User: I'm trying to understand a site that poses a mixed chemical problem: mostly helical, with oily patches of leucine, methionine and alanine lying close to acidic side chains and a few basic ones. A binder has to bury grease there without stranding charge. The target is the phage tail assembly protein from Brevundimonas, and the starting binder is a nanobody.

Target: MSDTELQSGDDEAPAFERGVDDNGRAWVKVPLQRPLQRADNKYDHVIVRAPLGSDYQGTSLSAIHQADYNALCVVIPRITEPVIHKQDLQRMPSDDLAMISGEVVAFLYTRAQRRQLGLTE
Starting nanobody: QVQLVESGGGLVQSGDSLRLSCTASGRTLILLSMGWYRQAPGKRRELVADIMLFGGTIYADSVKGRFTISRDNTKDTVYLQMNSLKPEDTAVYYCNALSLDTLRYYWGKGTQVTVSS

Predicted starting complex, target first:
Amino acid sequence: MSDTELQSGDDEAPAFERGVDDNGRAWVKVPLQRPLQRADNKYDHVIVRAPLGSDYQGTSLSAIHQADYNALCVVIPRITEPVIHKQDLQRMPSDDLAMISGEVVAFLYTRAQRRQLGLTE
Amino acid sequence: QVQLVESGGGLVQSGDSLRLSCTASGRTLILLSMGWYRQAPGKRRELVADIMLFGGTIYADSVKGRFTISRDNTKDTVYLQMNSLKPEDTAVYYCNALSLDTLRYYWGKGTQVTVSS
Repeated sequence: MSDTELQSGDDEAPAFERGVDDNGRAWVKVPLQRPLQRADNKYDHVIVRAPLGSDYQGTSLSAIHQADYNALCVVIPRITEPVIHKQDLQRMPSDDLAMISGEVVAFLYTRAQRRQLGLTE
Repeated sequence: QVQLVESGGGLVQSGDSLRLSCTASGRTLILLSMGWYRQAPGKRRELVADIMLFGGTIYADSVKGRFTISRDNTKDTVYLQMNSLKPEDTAVYYCNALSLDTLRYYWGKGTQVTVSS
């Protein structure tokens, strides 16, 4: 077996690319199983940005914690580049929805809150 | 690191039920999501079901109404109850988790489920 088969201790997927933009807003690059088509461009990834308070208007943090579909349909279009519209979500493979949803929920936890819950130092 | 260990796979007949379980062990981490993916020969890996720490679930359309995901956060264990199994459910089932501590996804080694007609 070759080293490229990733035999043990290597069951973890490569980390998604993450960063902070010039304004201090965190983001994550989420690969898409089904690329988004926009005019002349095909996007095989989407940037998901940390929601600001206004991005939650019309829904609740509790609903987002539960990965409520209607709540996600409110927030995701506001925080994705390219914009993922509600119509895109309706056609989205469950794989892509699950990955994007997990990242959205993860943004609800700041580093301090993760430490308070015993998640990180 | 987190290690995910699956159990419960096997050979069953069409219409049977099977319950998979997956337990996370190793360093103490909070797993925001836990779930199941599957891969049949010659096909890409696909989501079966995912469950968030506080109970929100996502299911593939192909399994809605037949499969139920649940988790026991006190044991860091996720379960997949698979009812009304069909030959097209035949695949290797992989446990998956997203850690809030590391912001990384972890994968189990998989367990084979084979459904004969």

Advisor: Numbering here simply runs along each chain, so it won't match antibody schemes. Both the structures and the verdicts on binding come from computation, not from experiment, so whether any of these designs really binds is unknown.

In the starting model, the binder's CDR1 and CDR2 lie mainly against target helices, with Leu32 near Val105 and Ala106, Met52 on Ala67 and Ser101, and Phe54 on His65. CDR3 reaches further: Arg104 forms a salt bridge with the target's Glu12, and Tyr105 packs on Phe16 and Met99. This is the first baseline, and a mutation joins it only if the candidate scores above it.

User: Start in CDR3. What does Leu103→Arg do?

Advisor: The candidate scores far below the baseline, which stays as it is. Leu103 uses its backbone to hydrogen-bond the target's Arg18. With arginine, the model no longer settles on a reliable arrangement, so there are no new contacts to read. A likely factor is like charge, since Arg18 and Arg114 of the target are both nearby.

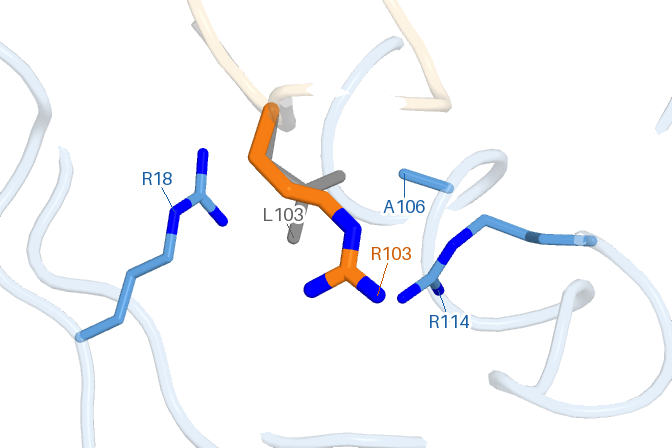
Leu103→Arg laid onto the earlier design's pose, near target Arg18, Ala106 and Arg114; old side chain gray, new one orange, target residues blue. The close-ups each come from a single predicted structure, whose polar contacts are dashed; the text goes by what most predictions agree on, which may be fewer bonds.

User: Same loop, a little earlier: Leu100→Glu?

Advisor: Predicted binding is reduced, and the baseline stands. Leu100 packs on the target's Ala106, Tyr109 and Leu119, and its backbone bonds to Arg114. Glu100 keeps only the packing on Tyr109, and the hydrogen bond between the binder's Arg44 and the target's Gln33 disappears too. Probably a charged side chain is a poor replacement for an oily one on this patch.

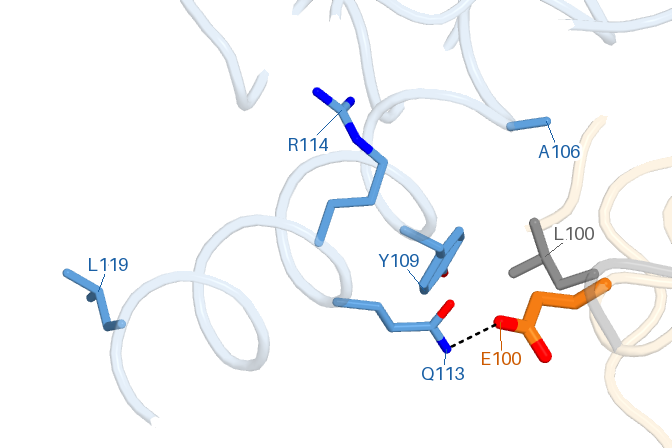
Leu100→Glu, with target Ala106, Tyr109, Gln113, Arg114 and Leu119.

User: What if position 103 stays oily but shrinks, with Leu103→Val?

Advisor: It still scores below the baseline, though the drop is smaller than with arginine. Val103 keeps the backbone hydrogen bond to the target's Arg18 and even packs on that residue. The visible contacts therefore don't account for the loss.

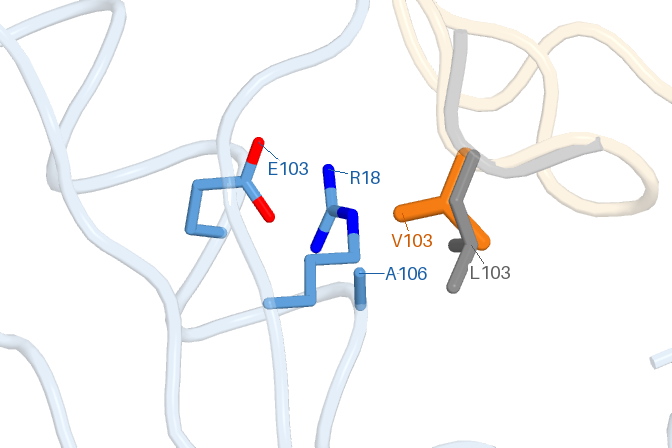
Leu103→Val, with target Arg18, Glu103 and Ala106.

User: Now CDR1, facing the helix. How does Leu32→Ile compare?

Advisor: Predicted binding is essentially unchanged, so the baseline is kept. Leu32 packs on the target's Val105 and Ala106; Ile32 holds both and adds Tyr109. In CDR2, Phe54 and Gly56 also gain backbone hydrogen bonds to Gln66. Isoleucine is as oily as leucine and the same size, which may be why the swap is tolerated.

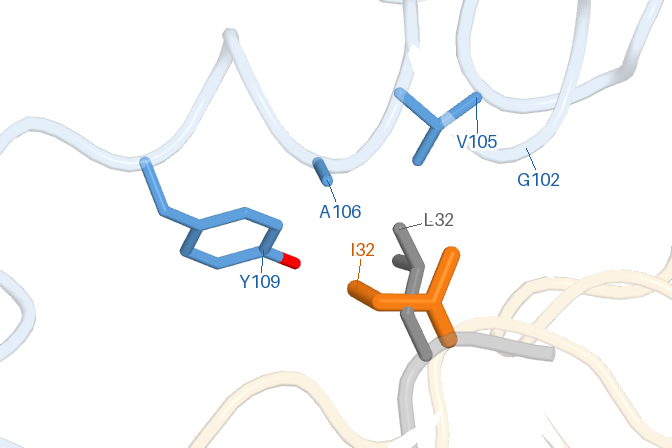
Leu32→Ile, with target Gly102, Val105, Ala106 and Tyr109.

User: And a longer, unbranched side chain there, Leu32→Met?

Advisor: Predicted affinity falls a long way, and the baseline is untouched. Leucine's packing on the target's Val105 and Ala106 has no dependable counterpart, because the model with Met32 finds no trustworthy pose. Methionine is oily too, so its greater length may be the difficulty.

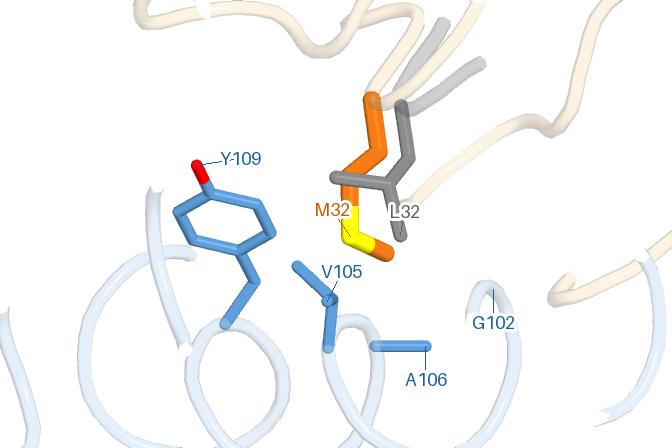
Leu32→Met, with target Gly102, Val105, Ala106 and Tyr109.

User: CDR2 already has a methionine. What about Met52→Gln, similar in length but polar?

Advisor: This candidate scores far below the baseline and isn't carried forward. Met52 packs on the target's Ala67 and Ser101, whereas Gln52 only grazes Ala67, Gly102 and Val105. Asp50 and Leu100 each pick up a contact elsewhere, without rescuing the prediction. The simplest inference is that a polar side chain suits this largely nonpolar spot less well.

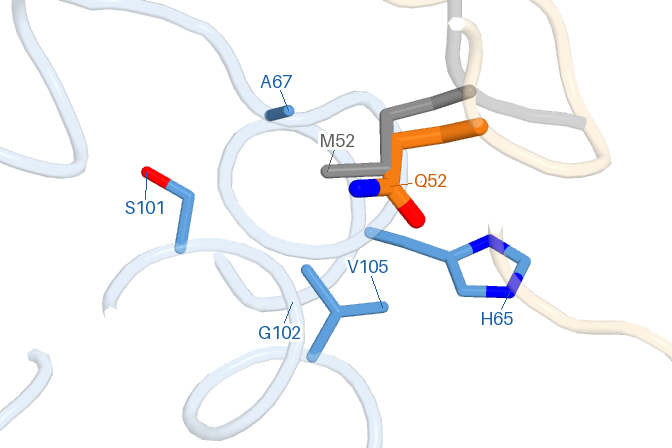
Met52→Gln, with target His65, Ala67, Ser101, Gly102 and Val105.

User: Ser33 sits beside Leu32. Does Ser33→Asn find anything to hold?

Advisor: Predicted binding is reduced, and the baseline remains. Ser33 has no steady contact with the target, and Asn33 merely skims Gly102. Nearby, Asp50 now packs on Ala98 and Met52 on Val105, yet the score still drops. Those contacts don't explain why; the larger side chain may be crowding its surroundings.

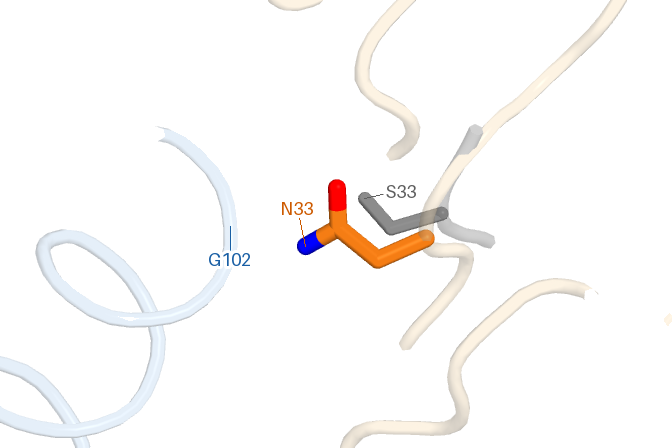
Ser33→Asn, with target Gly102.

User: Back to CDR2: Phe54→Ile, trading an aromatic ring for a smaller oily group?

Advisor: Predicted affinity falls sharply, so Phe54 stays in the baseline. It packs on the target's His65, and with isoleucine the model can't place the complex with any confidence. Losing the aromatic surface against His65 may contribute, but without a dependable pose that is only a guess.

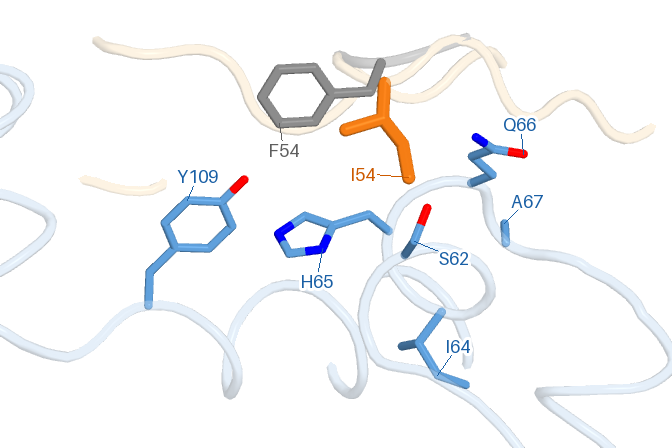
Phe54→Ile laid onto the earlier design's pose, near target Ser62, Ile64, His65, Gln66, Ala67 and Tyr109.

User: Asp50 is also in CDR2. Would Asp50→Tyr make more of its position?

Advisor: It makes more contact but scores below the baseline, which is retained. Asp50 just grazes the target's Ala98, while Tyr50 packs on it. Phe54 gains packing on Tyr109 and a backbone hydrogen bond to Gln66, but Leu98 loses its packing on Gly102. A bulky ring may disturb its neighbors here; the contacts alone don't settle it.

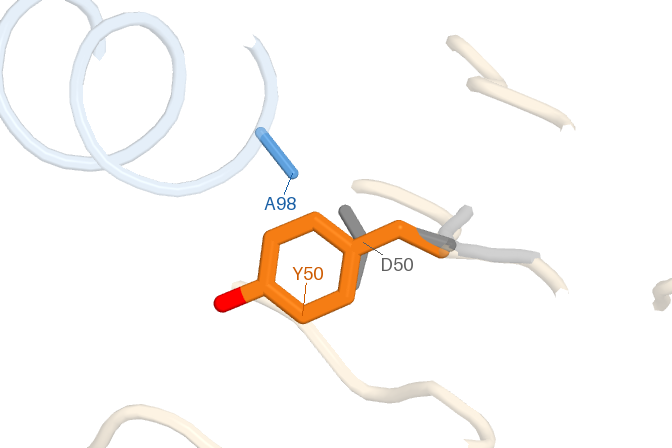
Asp50→Tyr, with target Ala98.

User: Position 54 again, this time with charge: Phe54→Glu?

Advisor: Predicted binding is improved, and this mutation is carried forward, so the baseline now has Glu54. Where Phe54 only packed on the target's His65, Glu54 keeps that packing and adds hydrogen bonds, through its backbone to Gln66 and also to Tyr109. An acidic side chain plausibly suits these polar neighbors.

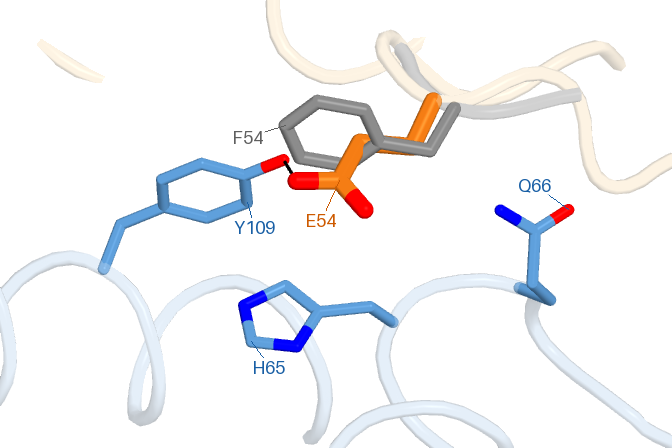
Phe54→Glu, with target His65, Gln66 and Tyr109.

User: With Glu54 in place, take CDR3's Tyr105→Ser. How much does the ring matter?

Advisor: A great deal, by this prediction: the candidate scores far below the new baseline and is dropped. Tyr105 packs on the target's Phe16 and Met99, hydrogen-bonds Glu103, and pairs backbone to backbone with Ala13. Ser105 keeps only the pairing with Ala13, and the whole pose shifts. Serine is probably too small to replace the lost packing.

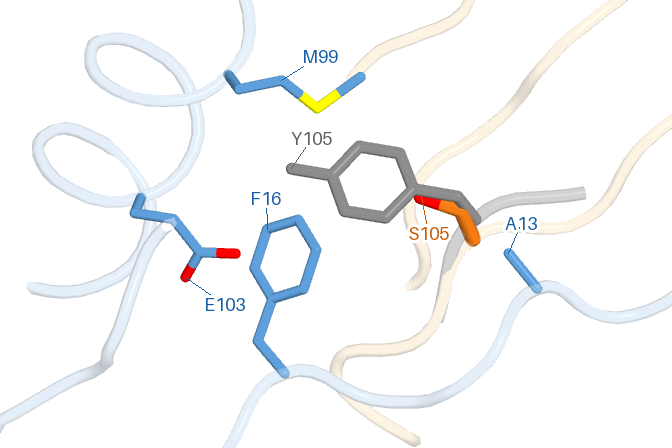
Tyr105→Ser, with target Ala13, Phe16, Met99 and Glu103.

User: There's another tyrosine at the end of CDR2. What happens with Tyr59→Leu?

Advisor: Predicted affinity neither rises nor falls appreciably, and the baseline keeps its tyrosine. Both Tyr59 and Leu59 no more than brush the target's Ser94, which fits a position that tolerates change. Yet the model also loses several CDR3 contacts, including the salt bridge from Arg104 to Glu12, and why that costs so little isn't clear.

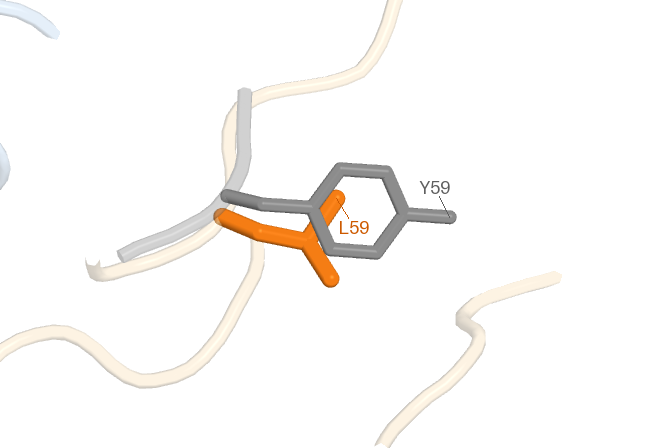
Tyr59→Leu, with no target residue close enough to be drawn.

User: Return to Tyr105. Could an oily, flexible side chain serve, as in Tyr105→Met?

Advisor: Predicted binding is again greatly reduced, so Tyr105 stays. Met105 still packs on the target's Met99, but the contact with Phe16, the hydrogen bond to Glu103 and the backbone pairing with Ala13 are all gone. Alongside the serine result, this suggests that grease alone isn't enough: tyrosine offers both an aromatic ring and a polar hydroxyl.

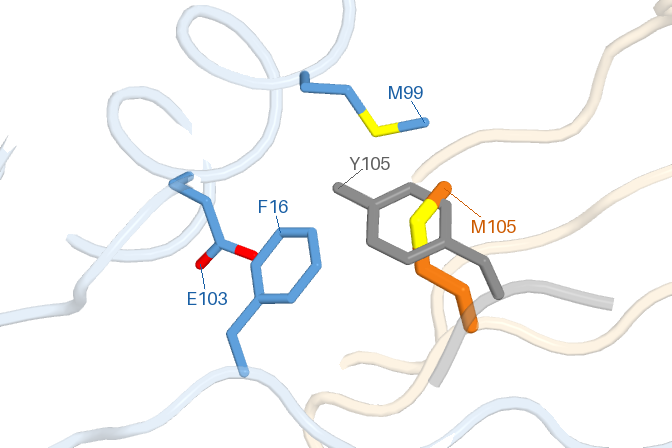
Tyr105→Met, with target Phe16, Met99 and Glu103.

User: Its neighbor faces an acidic stretch of the target. How does Tyr106→Asn do?

Advisor: It scores far below the baseline, which is unchanged. Tyr106 packs on the target's Glu12, and with asparagine no reliable pose emerges. The smaller side chain offers less surface to pack, a plausible but unproven reason.

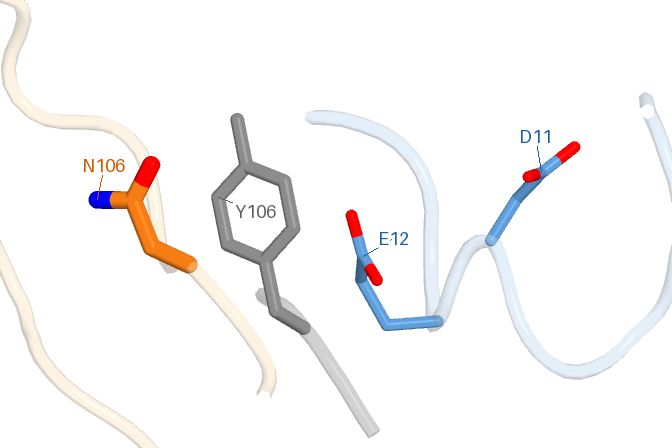
Tyr106→Asn, with target Asp11 and Glu12.

User: What about an acidic side chain at 103, near those arginines: Leu103→Glu?

Advisor: Despite the attractive charges, predicted binding is reduced, and Leu103 stays. The baseline leucine packs on the target's Arg18 and hydrogen-bonds it through the backbone. Glu103 keeps both contacts and adds salt bridges to Arg18 and Arg114, while Tyr106 gains packing on Asp11. Nothing in these contacts explains the drop, so it's a useful warning against simply counting salt bridges.

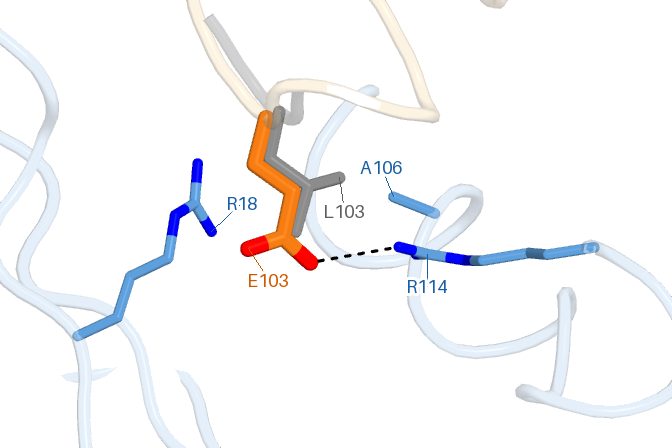
Leu103→Glu, with target Arg18, Ala106 and Arg114.

User: In CDR1, does an aromatic ring fit, with Leu32→Phe?

Advisor: Predicted affinity drops steeply, and the baseline keeps Leu32. That leucine now packs on the target's Val105, Ala106 and Tyr109, but the phenylalanine model gives no dependable pose. Phenylalanine is oily but larger, so limited room is a reasonable inference.

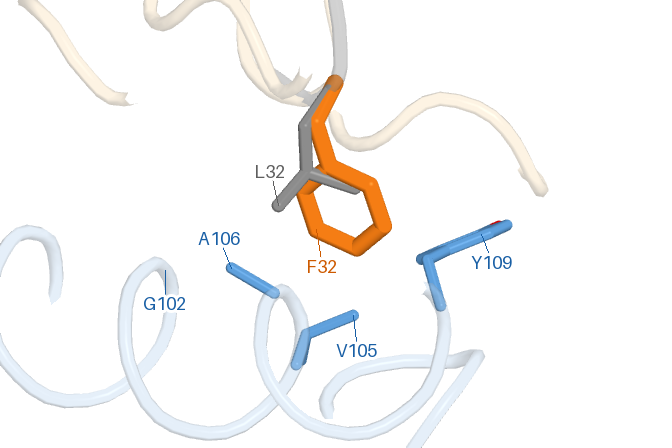
Leu32→Phe laid onto the earlier design's pose, near target Gly102, Val105, Ala106 and Tyr109.

User: Beside the target's acids, would a positive charge do better at 106: Tyr106→Lys?

Advisor: No, it lands far below the baseline and is set aside. Tyr106 packs on the target's Glu12; Lys106 makes no steady contact at all, and the neighboring salt bridge from Arg104 to Glu12 is lost as well. Opposite charge evidently doesn't make up for the tyrosine in this model.

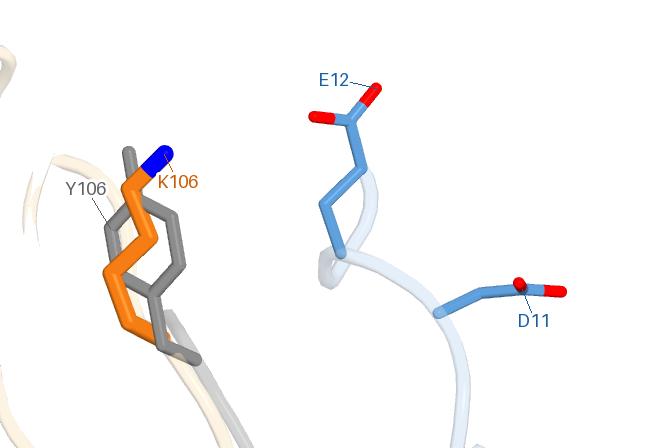
Tyr106→Lys, with target Asp11 and Glu12.

User: One more at position 32: Leu32→Pro, which is compact and rigid?

Advisor: This one scores above the baseline and is carried forward, alongside Glu54. Pro32 packs only on the target's Ala106, giving up Leu32's contacts with Val105 and Tyr109. Around it, Met52 gains packing on Gly102 and Val105, and Asp50 on Ala98, though Leu98 lets go of Gly102. Perhaps the smaller side chain leaves its neighbors more room.

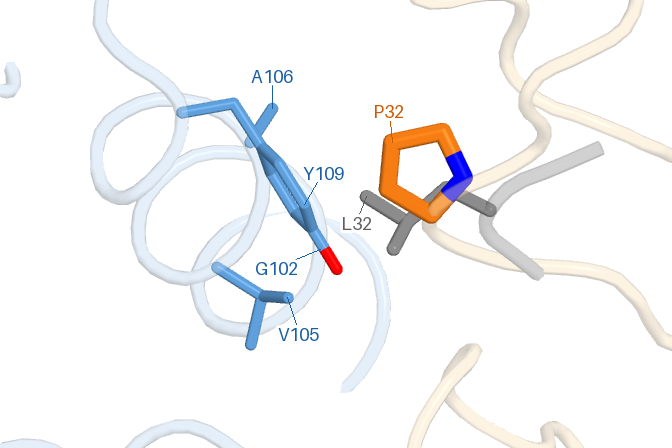
Leu32→Pro, with target Gly102, Val105, Ala106 and Tyr109.

User: So where does that leave the design?

Advisor: The best design is the last baseline, which differs from the start by Leu32→Pro and Phe54→Glu. It scores far above the starting nanobody, and its modelled interface is confident.

Final nanobody: QVQLVESGGGLVQSGDSLRLSCTASGRTLILPSMGWYRQAPGKRRELVADIMLEGGTIYADSVKGRFTISRDNTKDTVYLQMNSLKPEDTAVYYCNALSLDTLRYYWGKGTQVTVSS

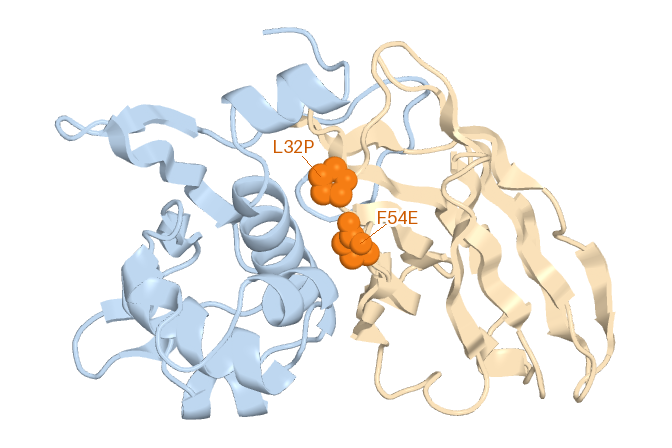
The whole final complex, with the target pale blue, the binder pale orange, and the side chains that differ from the start as orange spheres.

User: What does this target want from a binder, then?

Advisor: The predictions favor a CDR3 anchored by tyrosines. Tyr105 bridges the oily Phe16 and Met99 and the acidic Glu103, and neither serine nor methionine replaces it. Tyr106 rests on Glu12, and neither asparagine nor lysine will do. Leu100 is best left oily; glutamate costs it packing.

In CDR2, position 52 favors an oily side chain such as methionine over glutamine. Position 54, beside His65 and Gln66, favors glutamate over phenylalanine, and isoleucine is best avoided. In CDR1, position 32 favors something compact: proline does best, leucine and isoleucine are about equal, and methionine and phenylalanine fare badly.

Some lessons are looser. Leucine at 103 outscores arginine, valine and glutamate, though the contacts explain little of that. Extra bulk at 33 or 50 is disfavored in the single swap tried at each, while Tyr59 seems replaceable by leucine. Above all, an added contact isn't a guarantee: several candidates gain contacts and still score lower.